An arginine in the middle of a highly charged loop marks this site on a thermonuclease family protein from Oleomonas cavernae. The loop mixes acidic and basic side chains, and further arginines and aromatic rings lie nearby. The binder is a 75-residue minibinder. All structures and binding effects described here come from computation, and none has been measured.

Target sequence: MLAVFEPGPPTPPGAVVGRASVVDGDTIEIHGERIRMFGIDAPESGQLCQDAKGSDYRCSQQAANHLDGLIGWSTVSCEGSERDRYGRLIATCTARGQDLSEKMVRDGWAMAFTRYSSRYVGAEAAAKAAGNGIWTGSFTPPWEWREAHR

Starting binder: QREYSDEEDEEEYRELENEPGGRWALEKLREAGILVKNDPKARKVFARFMRKQAEEDPPGTPIPPKLLAELIRAQ

The predicted pose of the binder on its target:
Amino acid sequence: MLAVFEPGPPTPPGAVVGRASVVDGDTIEIHGERIRMFGIDAPESGQLCQDAKGSDYRCSQQAANHLDGLIGWSTVSCEGSERDRYGRLIATCTARGQDLSEKMVRDGWAMAFTRYSSRYVGAEAAAKAAGNGIWTGSFTPPWEWREAHR
Amino acid sequence: QREYSDEEDEEEYRELENEPGGRWALEKLREAGILVKNDPKARKVFARFMRKQAEEDPPGTPIPPKLLAELIRAQ
């Protein structure tokens, strides 16, 4: 049975709640609102990484798939009040009580975006130490890859 | 670091006023009492800031309307 949804009070400014579709490893969309997940930078579209054997793999696609798996069928709640130059809301997003940015970094599918925040540096260090995700091999940091491909 | 002409700054401003991030920033400035569109000095400051951010900062860097307001008011 589909639940009958009665809208609650208006979402506070900067808060977005709903079913999310994944755009890439650090970007989701809820109700047509593009949301850039706070504090992280995931592999860019078209970016390749190298696995432990030095073979290329589509790390951008793997990151997006991982985020989709973390969300599953859960409602996602995003809170933030600032936007980037593309008009995307920059927000901390949670699903199942978990910070999605933290999980992406800890699982090795995004890097801490230290230009803006140190919040996820610990999760990154843990991912690197464990060899999770992109840390199983080698890669160009997403911001360096982006600069080289402008 | 390039220097840009007044004409280039005005063209950049016109582009920004049609981009979602630019429109959002201009609305936040308007809410703070700053009518950028009506002030050539404000347009120049706005265009230069946004251009520098686009050139130097990665996507997902927040536009800081409070800092922009401070910069515009200081001119």

At the start, binder Trp24, in helix 2, rests against target Glu82 and Arg83, while binder Ala54, in helix 3, meets the loop's central arginine, Arg85. The remaining main contacts come from a binder loop running from Asp57 to Ile63. Each step mutates the running best, initially this starting design, and is compared with it.

## Step 1: R23Q+D57I

The binder bearing R23Q+D57I is predicted to stick to the target far worse than the running best. Binder Arg23, in helix 2, has no lasting target contact, whereas loop residue Asp57 forms a salt bridge with target Arg115. Isoleucine cannot pair with that charge, and the variant has no reliable pose. The missing bridge is a plausible cause, although the mutations are not separated. Both are dropped.

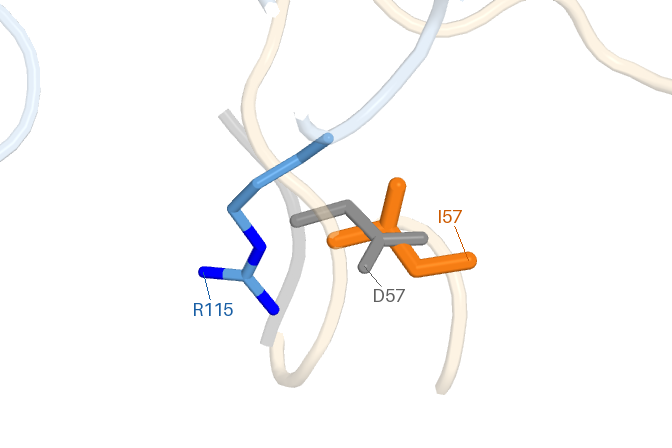
D57I beside target Arg115, with the old side chain gray, the new one orange and target residues blue. Each close-up shows one of several predicted models, with close polar atoms joined by dashes; the text counts only contacts that most of the models share.

## Step 2: P58R+I63R

Predicted binding after P58R+I63R is much weaker. In the binder loop, Pro58 lies against target Phe113, and Ile63 covers target Asp84 and Arg85 while making a backbone-to-backbone hydrogen bond with Arg83. The variant cannot be placed with confidence. Adding positive charges to an arginine-rich site may be costly, but neither mutation can be blamed individually, and neither is kept.

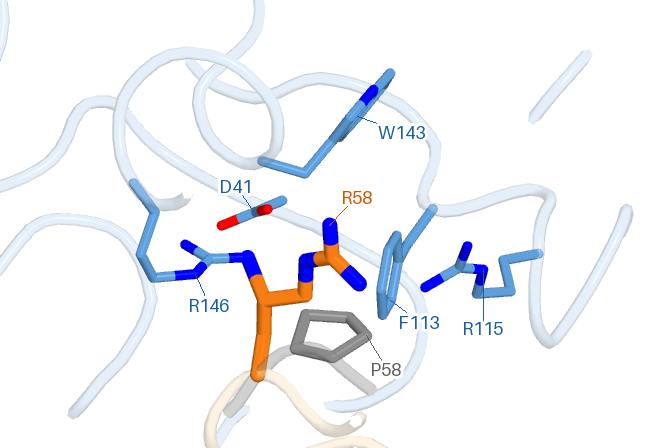
P58R among target Asp41, Phe113, Arg115, Trp143 and Arg146.

## Step 3: R14E

The R14E mutation is expected to leave affinity about unchanged. Binder position 14, in helix 1, makes no steady contact as either arginine or glutamate, which may be why it tolerates a charge reversal. The running best retains Arg14.

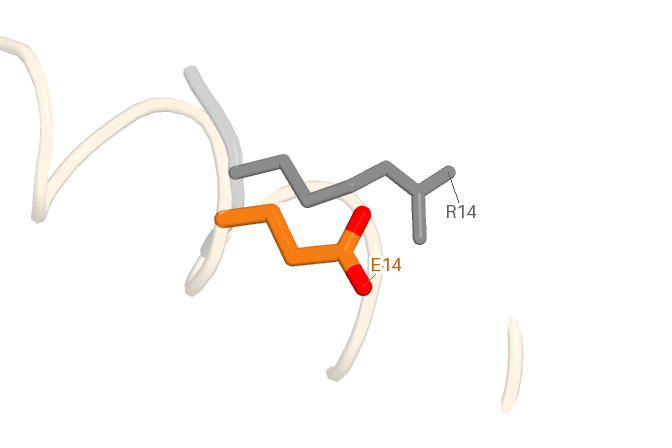
R14E, with no target residue close enough to be drawn.

## Step 4: P20Q

P20Q, compared with the running best, is predicted to reduce affinity. Binder Pro20, in helix 2, only grazes target Tyr86 and Gly87, yet glutamine leaves the pose uncertain. So light a contact hardly explains the loss; proline may instead help to shape the start of the helix. Pro20 stays.

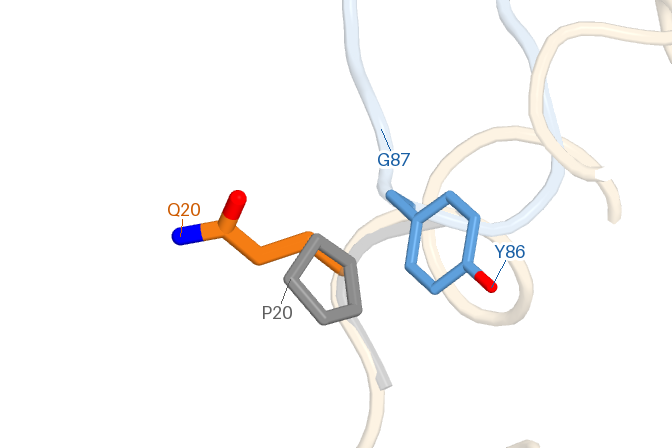
P20Q laid onto the earlier design's pose, near target Tyr86 and Gly87.

## Step 5: L35D

Taken on its own, L35D appears to favor binding in the model. This binder loop position has no persistent target contact before or after, so the contacts do not explain the gain. Aspartate may suit a solvent-facing loop better than leucine does. L35D enters the running best.

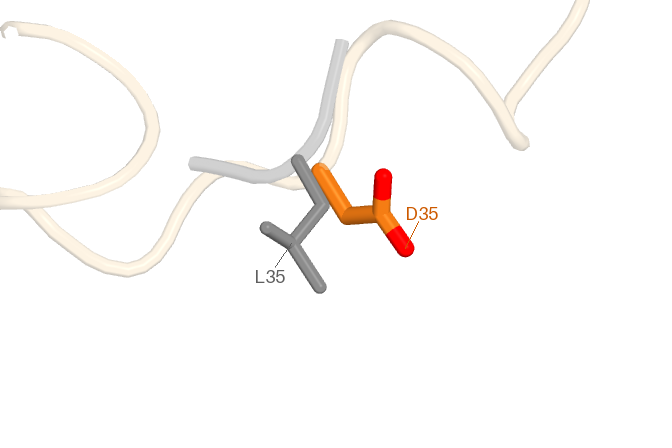
L35D, with no target residue within drawing range.

## Step 6: P59K

As for P59K, the binder ends up with weaker predicted binding. Binder Pro59 packs against target Arg146. Lysine keeps that contact and reaches a salt bridge with target Glu44, but also brings its positive charge close to Arg146. Meanwhile binder Pro58 loses its packing against target Phe113 and Arg115, and binder Gly60 its backbone hydrogen bond to target Asp84. Repulsion and a disturbed loop seem to outweigh the new bridge, and the mutation is discarded.

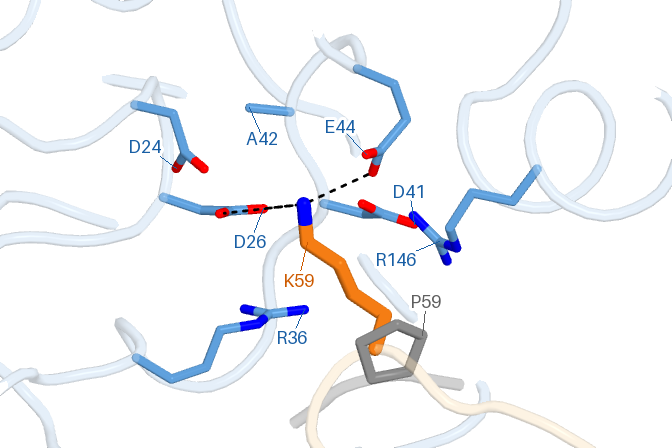
P59K with nearby target residues, including Asp41, Glu44 and Arg146.

## Step 7: E15R

The binder bearing E15R is computed to hold the target better than the running best. Neither side chain at this helix 1 position steadily touches the target, and a backbone hydrogen bond between binder Gly21 and target Arg85 disappears, so the contacts offer no explanation. Arginine might ease repulsion within this very acidic helix. E15R is carried forward.

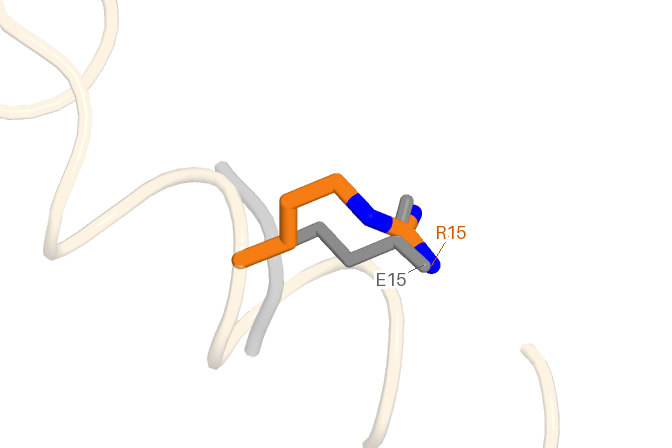
E15R, with no target residue near enough to show.

## Step 8: K66R

Modelled binding after K66R is about the same. The exchange preserves the positive charge at this position in binder helix 4, and neither residue forms a lasting target contact here. The running best keeps Lys66.

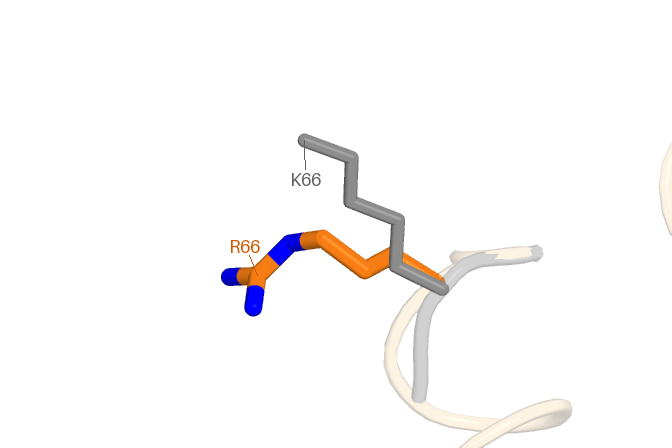
K66R, with no target residue close enough to appear.

## Step 9: I63Y

The I63Y mutation severely compromises predicted affinity. Binder Ile63 pairs its backbone with target Arg83 and packs against Asp84 and Arg85; with tyrosine, no dependable pose emerges. A large ring may not fit where the two backbones approach so closely, a reading consistent with the long arginine tried in step 2. Ile63 is retained.

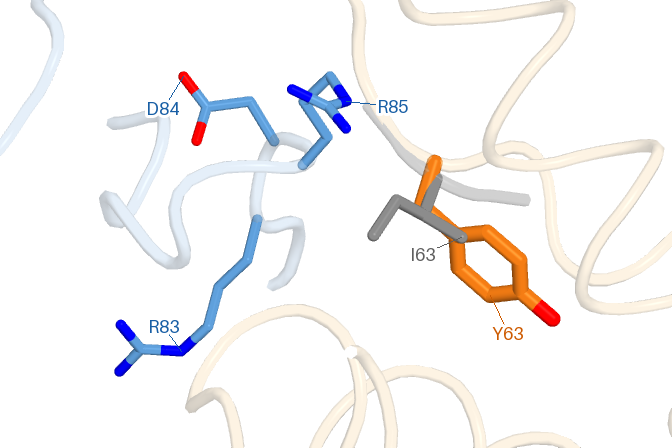
I63Y against target Arg83, Asp84 and Arg85.

## Step 10: P65W

P65W, set against the running best, is predicted to enhance affinity. Despite its size, the tryptophan in binder helix 4 makes no steady target contact, and neither does the proline it replaces. Any benefit is presumably indirect, perhaps through the binder's own packing. P65W joins L35D and E15R.

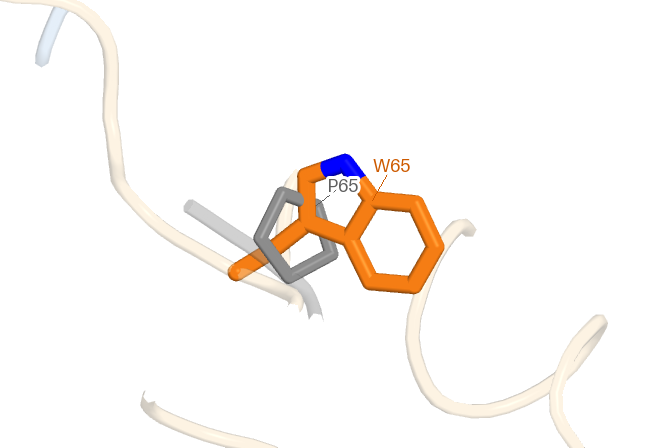
P65W, with no target residue in range to be drawn.

## Step 11: W24N

Taken alone, W24N appears strongly to disfavor binding in the prediction. Binder Trp24 lies against target Glu82 and Arg83, where its broad ring can cover the nonpolar stretches of long charged side chains. Small, polar asparagine offers little such surface, which probably explains why the variant finds no well-defined pose. Trp24 remains.

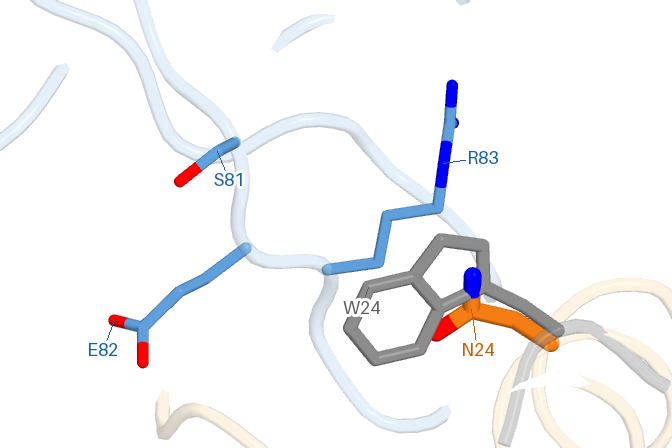
W24N beside target Ser81, Glu82 and Arg83.

## Step 12: P20V+G21L

With P20V+G21L, the binder ends up binding far worse in the model. Both helix 2 residues originally just brush the target: Pro20 at Tyr86 and Gly87, and Gly21 from Asp84 through Gly87. Valine instead grazes target Arg83, and leucine packs against target Arg85 and Gly87.

Elsewhere, binder Trp24 gains a hydrogen bond to the backbone of target Ser81, binder Ala54 a backbone hydrogen bond to target Arg85, and binder Thr61 packing against target Phe113. Target Tyr116, however, loses both its packing with binder Pro58 and its hydrogen bond with Thr61. The added bulk may shift the binder unfavorably, though losing Pro20 is already costly in step 4. The pair is dropped.

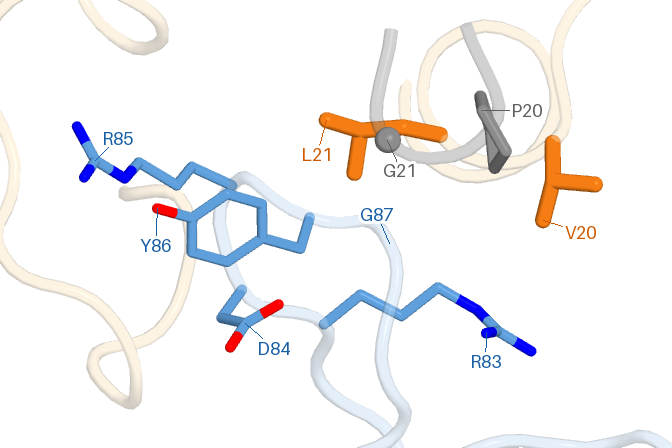
P20V+G21L along the target loop from Arg83 to Gly87.

## Step 13: G60P

The binder bearing G60P is expected to stick far less well than the running best. Binder Gly60 hydrogen-bonds through its backbone to target Asp84, and the proline variant has no trustworthy pose. Proline lacks an amide hydrogen and restricts backbone angles, so it may both remove the bond and distort the loop. Gly60 is kept.

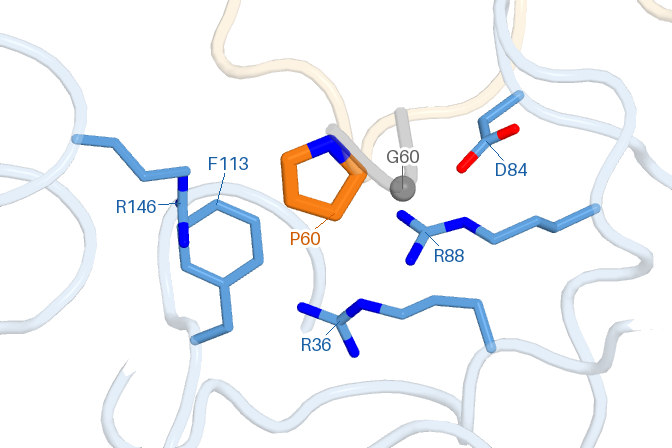
G60P near target Arg36, Asp84, Arg88, Phe113 and Arg146.

## Step 14: D57E+K66R

Computed binding after D57E+K66R is stronger. Binder Glu57 preserves both contacts of the aspartate, a backbone hydrogen bond to target Arg85 and the salt bridge with Arg115. Binder Arg66 forms a salt bridge with target Glu82, where lysine has no steady partner. Since K66R alone is about neutral in step 8, the gain may involve glutamate's longer reach, the combination, or the Trp65 now next door. Both mutations are carried forward.

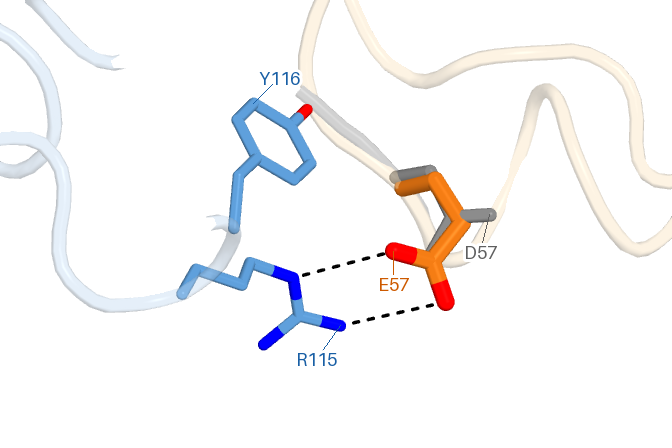
D57E beside target Arg115 and Tyr116.

## Step 15: G60K

The G60K mutation is predicted to cut affinity sharply. Unlike proline, lysine could still offer a backbone amide hydrogen to target Asp84, yet the pose again becomes uncertain. Together, the two substitutions suggest that binder position 60 needs glycine's small size or backbone freedom. Nearby target arginines may also repel lysine. Gly60 stays.

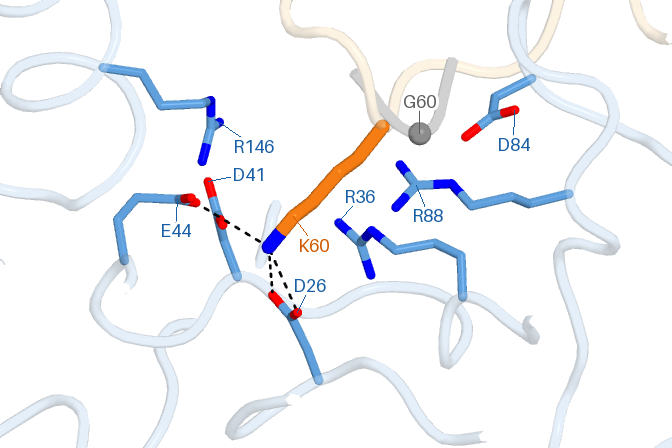
G60K among target residues including Arg36, Asp41, Asp84, Arg88 and Arg146.

## Step 16: E57G

E57G, relative to the running best, is predicted to reduce affinity greatly. Glycine keeps the backbone hydrogen bond to target Arg85 but gives up the salt bridge with Arg115. This points to the acidic side chain as important, in agreement with step 1, although glycine may also loosen the binder loop. Glu57 is retained.

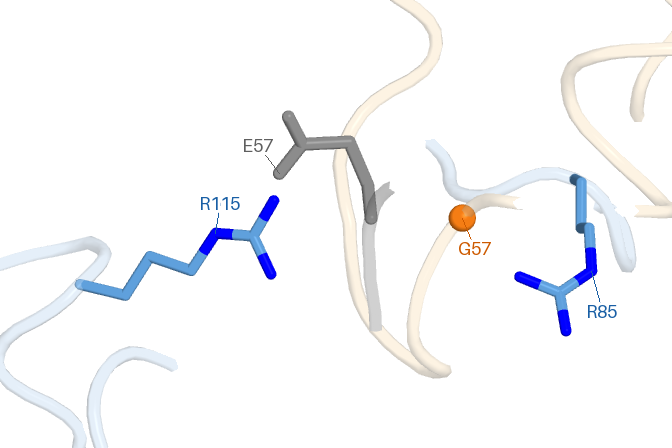
E57G with target Arg85 and Arg115.

## Step 17: E55M

On its own, E55M appears roughly neutral for predicted binding. Glutamate and methionine at this position in binder helix 3 both only skim target Arg150, suggesting that the charge contributes little at such a marginal contact. The mutation is not adopted.

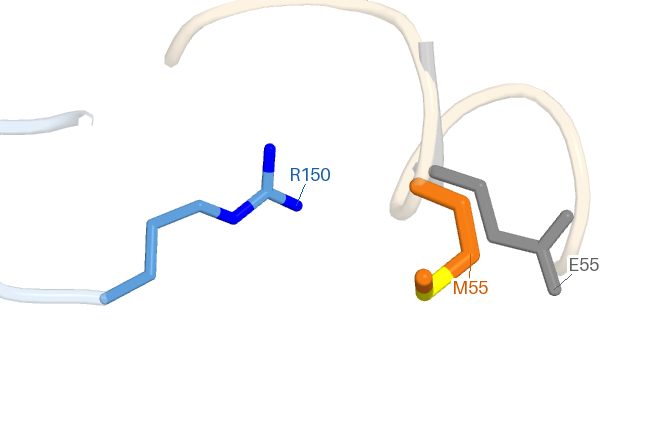
E55M near target Arg150.

## The resulting design

The best design overall is that of step 14, carrying E15R+L35D+D57E+P65W+K66R. It is predicted to bind far better than the starting design, with a confidently modelled interface.

Final binder: QREYSDEEDEEEYRRLENEPGGRWALEKLREAGIDVKNDPKARKVFARFMRKQAEEEPPGTPIPWRLLAELIRAQ

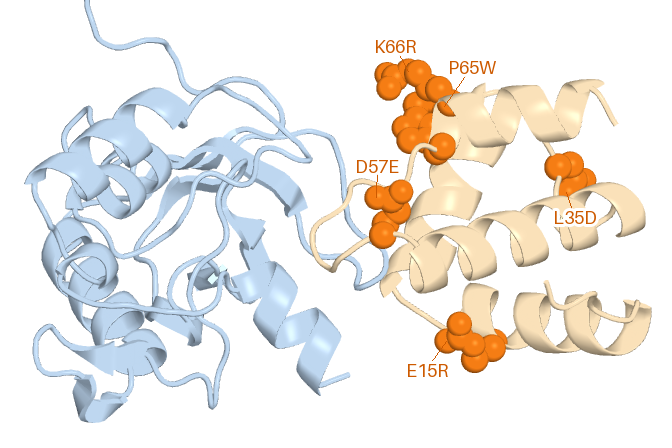
The final complex, with the target pale blue, the binder pale orange and the side chains that differ from the start as orange spheres.

## What the target wants

The predictions favor a closely fitted binder loop from position 57 to 63. Position 57 is best acidic, to pair with target Arg115. Position 60 favors glycine, whose backbone bonds to target Asp84, and position 63 favors isoleucine, which covers Asp84 and Arg85 while pairing its backbone with Arg83.

Prolines supply much of the remaining surface: Pro58 against target Phe113, Arg115 and Tyr116, Pro59 against Tyr86 and Arg146, and Pro62 against Glu82 and Ile90. Binder Thr61 hydrogen-bonds to target Tyr116, though neither it nor Pro62 is varied here.

Outside that loop, the models favor a broad aromatic side chain at position 24, over target Glu82 and Arg83, and proline at 20. Binder Ala54 rests on target Arg85, and Arg66 can pair with target Glu82, although its separate benefit is not established. Arg15, Asp35 and Trp65 improve predicted binding without steady target contacts, while positions 14 and 55 tolerate the changes tried.

The predictions argue against removing the acid at 57, shrinking Trp24, replacing Gly60, enlarging Ile63 or adding bulk at 20 and 21 together. They also disfavor new positive charges within the binder loop, even where a salt bridge is on offer.